The target is a tetratricopeptide repeat protein from Streptomycetaceae.

Target sequence: MLQPLLDDHGDDLNVRRLAARAYFTSAQLGRARQALEQLVTDLPDDSYLRLMLGRTLQRLSLHEQAAPHLKVAAAMTPEFA

Starting antibody Fv, with VH and VL each numbered sequentially: VH: EVQLVQSGAEVKKPGASVKVSCKASGYTFTSYNIHWVRQAPGQGLEWMGRINPSDGGTNYAQKFQGRVTMTRDTSISTAYMELSRLRSDDTAVYYCARIYFDYWGQGTLVTVSS VL: QSVLTQPPSVSEAPRQRVTISCSGSSSIIDFLLVHWYQQLPGKAPKLLIYYNSKRAAGVSDRFSGSKSGTSASLAISGLQSEDEADYYCAAFDVILDIWVFGGGTKLTVL

Here is the predicted structure of the unmutated complex.
Amino acid sequence: MLQPLLDDHGDDLNVRRLAARAYFTSAQLGRARQALEQLVTDLPDDSYLRLMLGRTLQRLSLHEQAAPHLKVAAAMTPEFA
Amino acid sequence: EVQLVQSGAEVKKPGASVKVSCKASGYTFTSYNIHWVRQAPGQGLEWMGRINPSDGGTNYAQKFQGRVTMTRDTSISTAYMELSRLRSDDTAVYYCARIYFDYWGQGTLVTVSS
Amino acid sequence: QSVLTQPPSVSEAPRQRVTISCSGSSSIIDFLLVHWYQQLPGKAPKLLIYYNSKRAAGVSDRFSGSKSGTSASLAISGLQSEDEADYYCAAFDVILDIWVFGGGTKLTVL
Repeated sequence: MLQPLLDDHGDDLNVRRLAARAYFTSAQLGRARQALEQLVTDLPDDSYLRLMLGRTLQRLSLHEQAAPHLKVAAAMTPEFA
Repeated sequence: EVQLVQSGAEVKKPGASVKVSCKASGYTFTSYNIHWVRQAPGQGLEWMGRINPSDGGTNYAQKFQGRVTMTRDTSISTAYMELSRLRSDDTAVYYCARIYFDYWGQGTLVTVSS
Repeated sequence: QSVLTQPPSVSEAPRQRVTISCSGSSSIIDFLLVHWYQQLPGKAPKLLIYYNSKRAAGVSDRFSGSKSGTSASLAISGLQSEDEADYYCAAFDVILDIWVFGGGTKLTVL
């Protein structure tokens, strides 16, 4: 279970990346959103994190909020368009 | 204990360049972005840009694009900021800080005067 | 362009509570996370609050942060003369890929 690991390693960026992906793939979209908001500000150079935040917001039906992140992700990595 | 220790104060003439260093300790240097922020006398904080120490990738505030260069040497856990074509309004305290500015260097005063 | 607006100054009596606001543009950016810094005279800034509301290690629980939309607040309760300082908010603009500091708020304890 990811929550006990996060309690011990919550500030480890690699653990946080793995947790965000796990939340996203298991459809824990609220938790995914929270983790990805923090990761995008901490790791602004990672276009995949920006893509995942945009897709998470889309799955939450927050399309106006999702669009800017998806646009930035595509600008950074055109294959994500 | 995380520490960011900066090089000492500098006095420069207009048109010169300055290179400020920021030595990191107490954490994995390559895991966290380093930012540079300046503060002119009596003024607020101004973000200049950041460097990713793992790959050397940079992003600069538009105001400084073309005049600032941020670099690092991972073998000594040190980041550098170089500002060229100095002018009097570049007189400021220059800070390095990591990630979301959780730790700051002590500041480096750069004075640009004739 | 992204701007974080703070009042230039606030003042309040000792032992009282003060709030400092930080508001951003709502047009093209949702400031996801706001952080707060204290700068004592002649010193480097010090992190107080990160991720909107988390208190940095060693920071008194008299300091608290909150955020609603593009507006954030720093609250300081039980004001002491040592709290006289400049206070800055900051946020990352994920669209423009820049960090933005508020203009700063000078706190005076009367």

All structures and outcomes here come from computation, and none was measured.

What does VL Y51H do in round 1? The tyrosine hydrogen-bonds to target Arg16 and Asp42 and rests against Gln38.

Prediction: It is computed to be strongly unfavorable, with no reliable pose. The shorter histidine probably cannot reach the same partners.

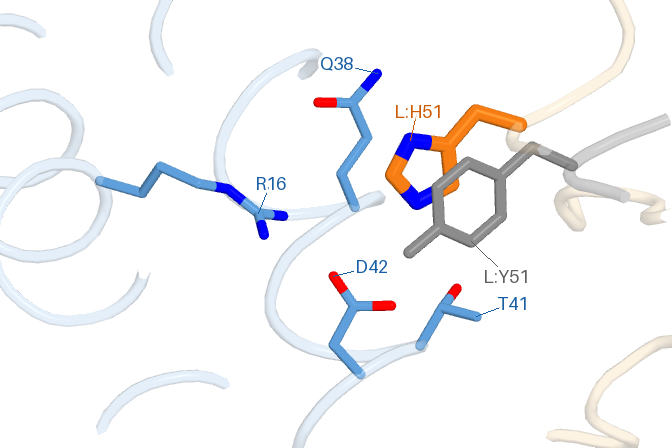
VL Y51H near target Arg16, Gln38 and Asp42, with the old side chain gray, the new orange and target residues blue. Here and below, any dashes link polar atoms that lie close in one sampled model; a bond that most other predictions lack is treated as absent in the text.

Round 2 returns to the start: how does VH N33D fare, where asparagine grazes target Asp42, Pro44 and Asp45?

Prediction: Binding is predicted to be severely impaired, and placement becomes uncertain. The added negative charge may repel the target's aspartates.

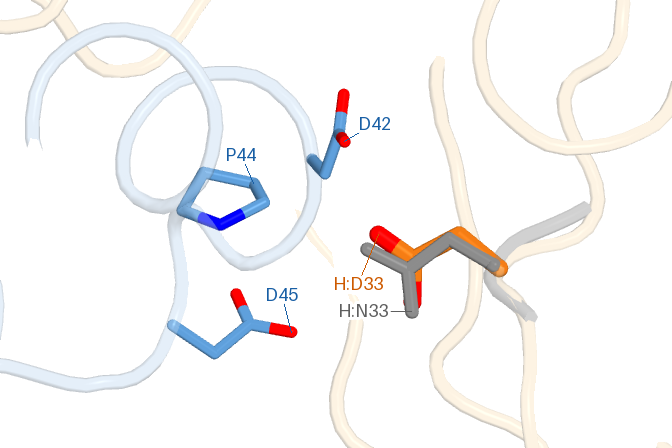
VH N33D, overlaid on the earlier pose, near target Asp42, Pro44 and Asp45.

What about round 3's VH S31M + VH I99A + VL L32N? The serine brushes target Leu13, the isoleucine leans on Asp42, and the leucine has no lasting contact.

Prediction: The set is computed to be unfavorable and gives no dependable pose. Lost isoleucine packing could contribute, but no mutation is isolated.

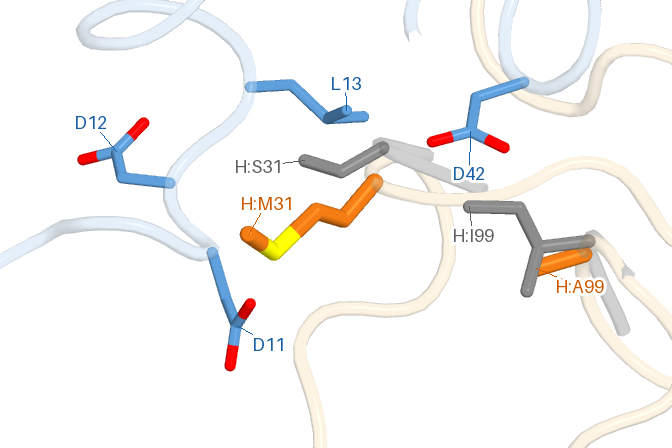
VH S31M + VH I99A, overlaid on the earlier pose, near target Leu13 and Asp42.

How does VL V94F play out in round 4? Valine nestles against target Val40 and His69, and its backbone hydrogen-bonds to Arg50.

Prediction: The mutation is predicted to impair binding, leaving the pose unsettled. A phenyl ring may be too bulky here.

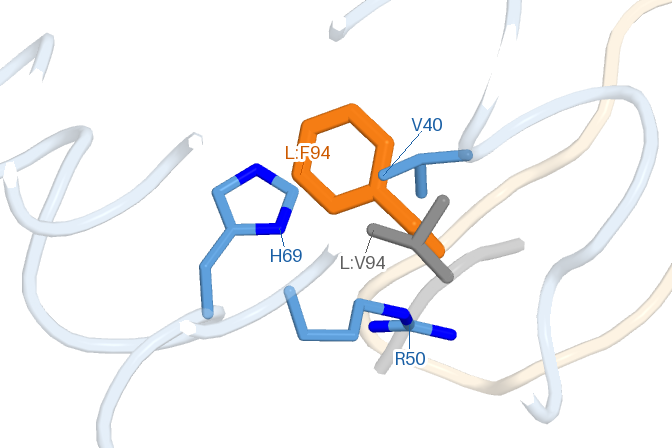
VL V94F near target Val40, Arg50 and His69.

What follows from VH N33Q + VH I99E + VL D97N in round 5? VH Asn33 skims target Asp42, Pro44 and Asp45, VH Ile99 contacts Asp42, and VL Asp97 forms a salt bridge with target Arg50.

Prediction: Together they are computed to be highly unfavorable, with no trustworthy pose. Glutamate beside target Asp42 is a plausible but unproven cause.

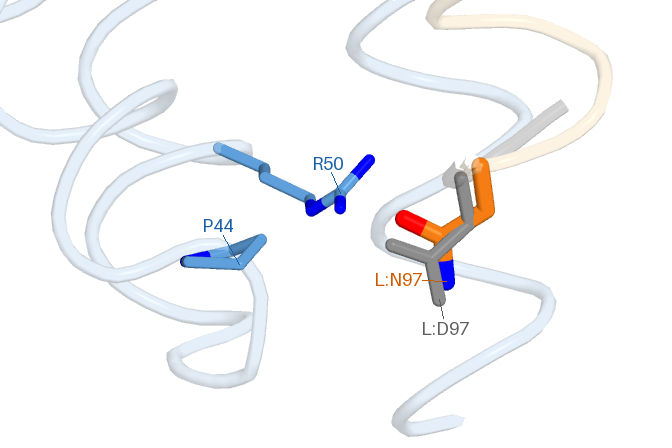
VL D97N, overlaid on the earlier pose, near target Pro44 and Arg50.

In round 6, what does VH N33H make of the asparagine's light contact with target Asp42, Pro44 and Asp45?

Prediction: It is predicted to impair binding sharply, and docking is uncertain. A rigid ring may fit poorly against this target loop.

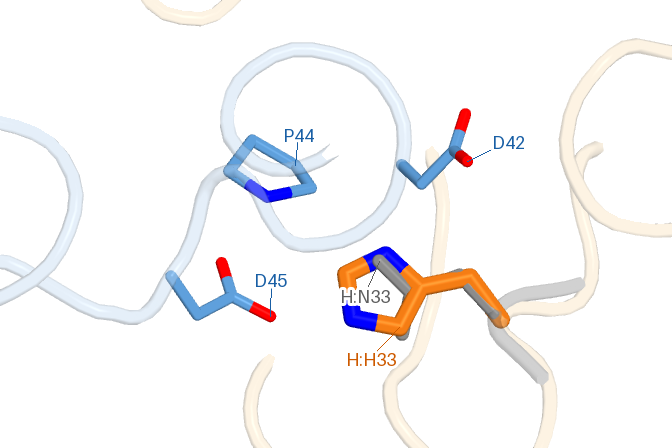
VH N33H, overlaid on the earlier pose, near target Asp42, Pro44 and Asp45.

Where does round 7 lead, with VH S31F + VL L32H + VL L33T + VL Y51N? VH Ser31 grazes target Leu13, VL Leu32 has no steady partner, VL Leu33 lies against Glu37 and Gln38, and VL Tyr51 bonds to Arg16 and Asp42.

Prediction: The combination is computed to be very unfavorable, without a clear pose. Losing the tyrosine may suffice, as in round 1.

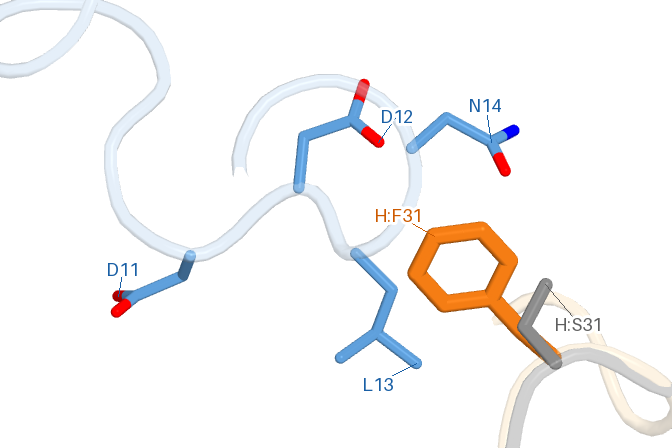
VH S31F, overlaid on the earlier pose, near target Asp11, Asp12, Leu13 and Asn14.

Round 8 brings VH G57A + VL I28N + VL D30F + VL L96E. What happens when none of the replaced residues steadily touches the target?

Prediction: They are predicted to impair binding, and no firm pose emerges. The contacts do not explain this.

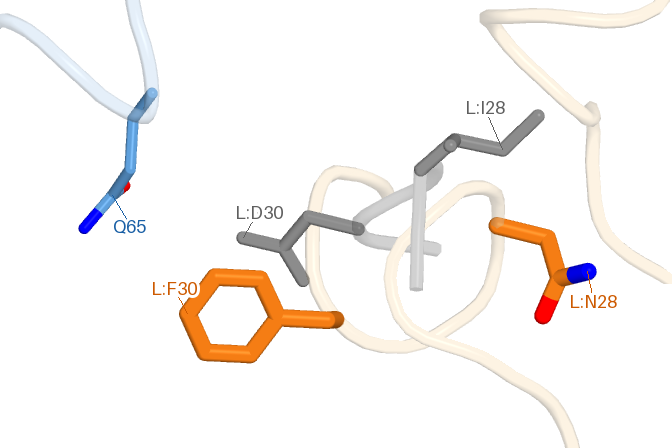
VL D30F + VL I28N near target Gln65.

How does round 9's VL L32I turn out, at a CDR-L1 position without persistent target contact?

Prediction: It is computed to be deeply unfavorable, with an unresolved pose. Contacts offer no reason, though branching next to the backbone might disturb the loop.

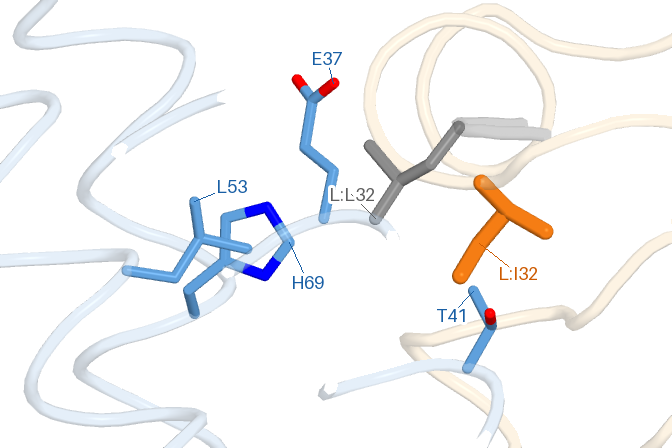
VL L32I, overlaid on the earlier pose, near target Glu37, Thr41, Leu53 and His69.

What comes of VL D97W in round 10, replacing the aspartate paired with target Arg50?

Prediction: Binding is predicted to be greatly impaired, with no convincing pose. Tryptophan may crowd a site suited to a small polar partner for arginine.

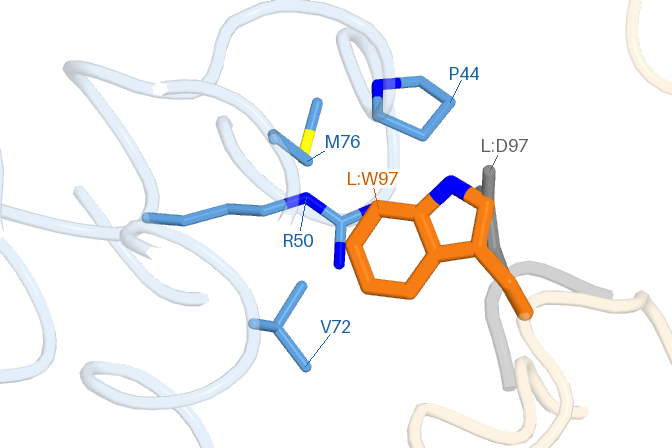
VL D97W, overlaid on the earlier pose, near target Pro44, Arg50, Val72 and Met76.

And VL L32F in round 11, where the leucine holds no stable target contact?

Prediction: This mutation is predicted to improve binding and becomes the running best. Phenylalanine makes no steady contact either, so any benefit may be indirect, perhaps through loop shape.

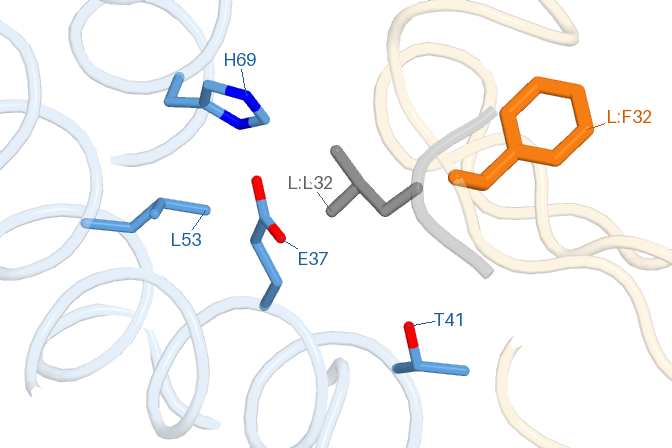
VL L32F near target Glu37, Thr41, Leu53 and His69.

What does round 12 add with VH Y100R + VL D30G + VL V94T? The tyrosine rests on target Asp42, the aspartate has no regular partner, and the valine meets Val40, His69 and Arg50.

Prediction: The trio is computed to be favorable and is carried forward. VH Arg100 forms a salt bridge with target Asp42, though close to the like-charged Arg16. VL Thr94 keeps the His69 contact and backbone bond to Arg50, VL Gly30 stays unengaged, and VL Phe31 reaches Gln65. The salt bridge may help, but credit cannot be divided.

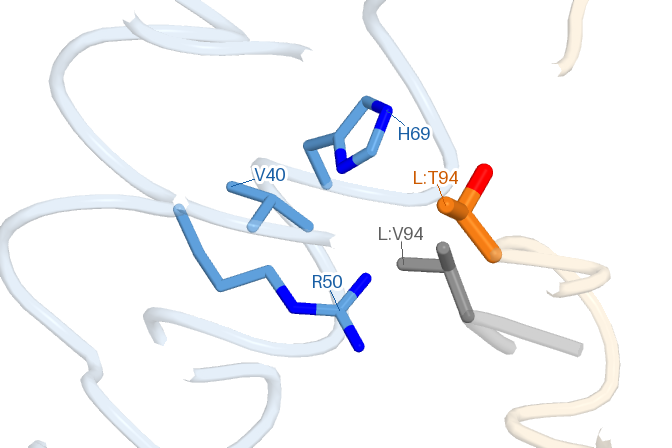
VL V94T near target Val40, Arg50 and His69.

In round 13, what is the effect of VH R50F, where arginine lies against target Pro44?

Prediction: Computed binding is essentially unchanged, and the running best stands. Phenylalanine covers Pro44 and Asp45, while VL Tyr51 gains packing on Asp42 and VL Phe92 loses Thr41. These changes may cancel.

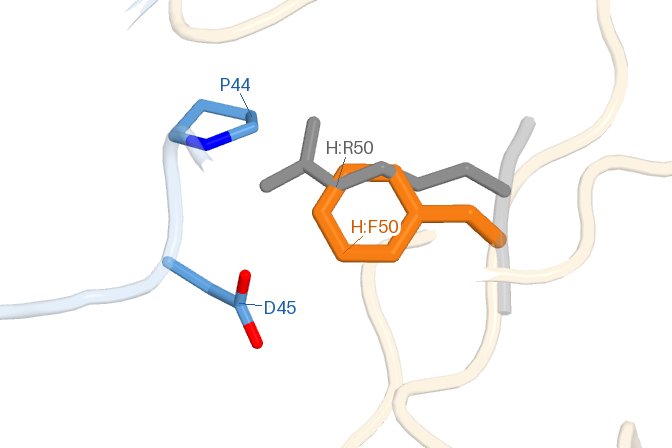
VH R50F near target Pro44 and Asp45.

How about VL F31L + VL Y51E + VL F92W in round 14? VL Phe31 touches target Glu64 and Gln65, VL Tyr51 engages Arg16, Gln38 and Asp42, and VL Phe92 covers Thr41 and Pro44.

Prediction: They are predicted to impair binding heavily, leaving no credible pose. Glutamate removes the tyrosine's ring and may repel target Asp42, although its share is unknown.

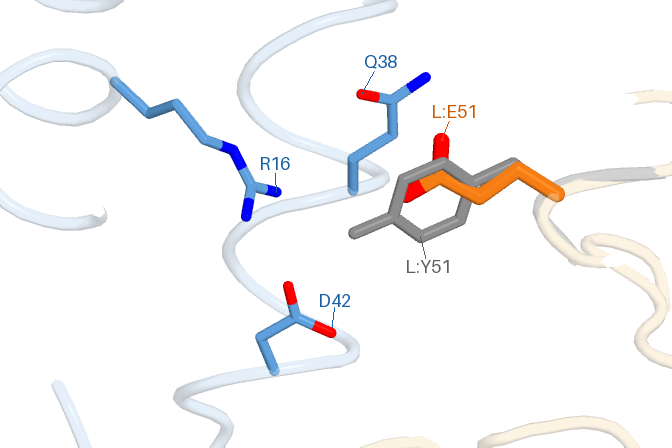
VL Y51E, overlaid on the earlier pose, near target Arg16, Gln38 and Asp42.

What does round 15 yield from VH R50K + VL Y51N + VL F92Y? The arginine contacts target Pro44, the tyrosine bonds to Arg16 and Asp42, and the phenylalanine sits on Thr41 and Pro44.

Prediction: This set is computed to be strongly unfavorable, with uncertain placement. Suspicion again falls on losing VL Tyr51.

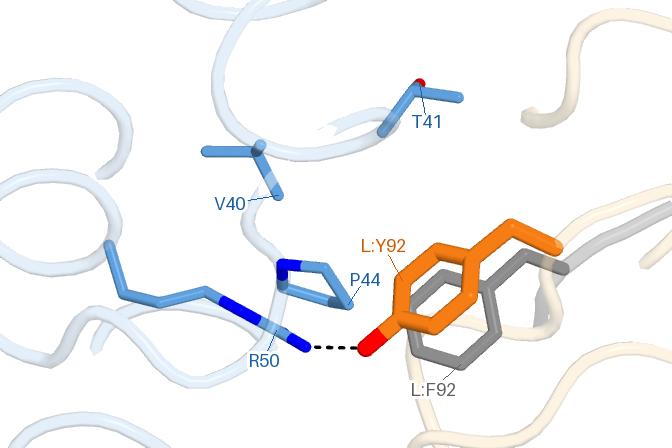
VL F92Y near target Val40, Thr41, Pro44 and Arg50.

What does VL D97N do alone in round 16, given the aspartate's salt bridge to target Arg50?

Prediction: It is predicted to improve binding and joins the running best. Asparagine hydrogen-bonds to that arginine, while VL Phe31 leaves Gln65 and VL Thr94 leaves His69. A neutral amide may be cheaper to bury than a charge. Its presence in round 5 shows how a combination can mask a useful mutation.

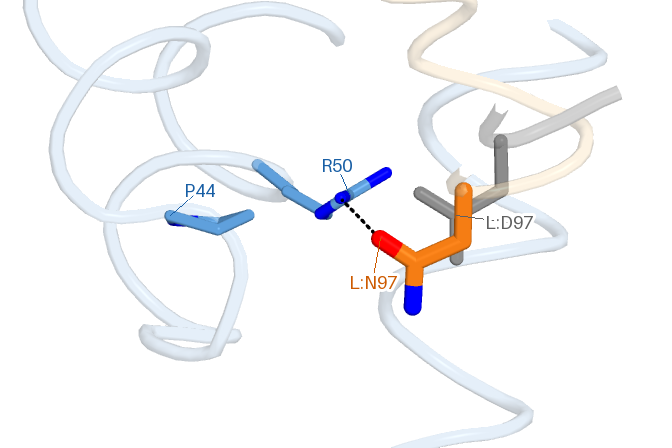
VL D97N near target Pro44 and Arg50.

Round 17 combines VH N33Q + VL I28N + VL F31L + VL F92Y. What results, when the asparagine skims target Asp42 and Pro44, VL Ile28 and VL Phe31 lack steady contacts, and VL Phe92 covers Thr41 and Pro44?

Prediction: The group is computed to be favorable and becomes the running best. The pose shifts: VH Gln33 and VH Ile99 meet target Leu43, VL Leu31 meets Pro68 and His69, and VL Phe32 reaches Val40. VL Tyr92 retains Pro44, VH Asn59 hydrogen-bonds to Asp45, and VL Asn28 stays unengaged. VH Arg50 leaves Pro44, and VL Thr94 gives up Val40 and its backbone bond to target Arg50. New nonpolar packing may outweigh the losses, though no mutation is isolated.

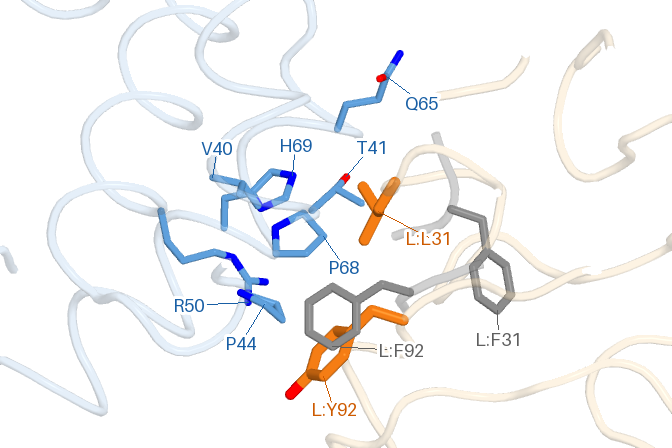
VL F92Y + VL F31L near target Thr41, Pro44, Pro68 and His69.

What does round 18 bring with VL L31F + VL F32A + VL L33M + VL Y51F? VL Leu31 touches target Pro68 and His69, and VL Phe32 touches Val40, Arg50 and His69. VL Leu33 contacts Glu37, Gln38 and Thr41, with a backbone bond to the threonine, and VL Tyr51 bonds to Arg16 and Asp42.

Prediction: Binding is predicted to be drastically impaired. VL Phe31 keeps the same partners, but VL Ala32 loses contact and VL Met33 retains only packing on Thr41. VL Phe51 rests on Gln38, Thr41 and Asp42 without the hydroxyl's hydrogen bonds. These losses probably outweigh a new contact between VH Tyr32 and target Asp11.

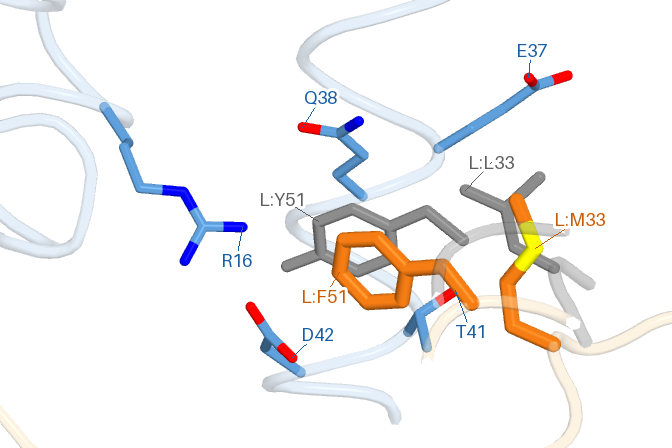
VL Y51F + VL L33M near target Arg16, Glu37, Gln38, Thr41 and Asp42.

The best design overall is that of round 17, which also carries the mutations of rounds 11, 12 and 16. It is predicted to bind far better than the start, with a confidently modelled interface.

Its sequence: VH: EVQLVQSGAEVKKPGASVKVSCKASGYTFTSYQIHWVRQAPGQGLEWMGRINPSDGGTNYAQKFQGRVTMTRDTSISTAYMELSRLRSDDTAVYYCARIRFDYWGQGTLVTVSS VL: QSVLTQPPSVSEAPRQRVTISCSGSSSNIGLFLVHWYQQLPGKAPKLLIYYNSKRAAGVSDRFSGSKSGTSASLAISGLQSEDEADYYCAAYDTILNIWVFGGGTKLTVL

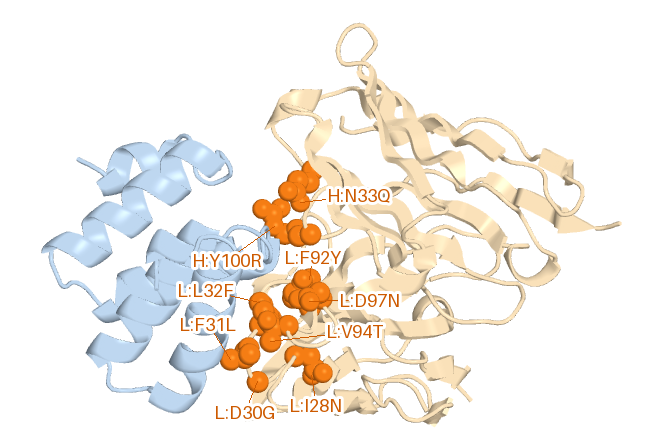
The final complex, target pale blue and binder pale orange, with side chains that differ from the start as orange spheres.

What, then, does this target want? The predictions favor tyrosine at VL 51, whose hydroxyl can bond to target Arg16 and Asp42; every design replacing it fares far worse. Along the target's helices they favor nonpolar side chains: VL Leu31 on Pro68 and His69, VL Phe32 on Val40, Arg50 and His69, and VL Leu33 and VL Trp99 on Thr41. Near target Arg50, they favor small neutral polar residues at VL 94 and VL 97.

At the target's acidic loop, the favored design pairs VH Arg100 with Asp42, and VH Arg50 and VH Asn59 with Asp45, although phenylalanine did about as well at VH 50 in an earlier pose. VH Gln33 and VH Ile99 cover Leu43, and VL Tyr92 covers Pro44. The predictions argue against acidic residues facing that loop, histidine at VH 33, isoleucine at VL 32, and bulky rings at VL 94 or VL 97.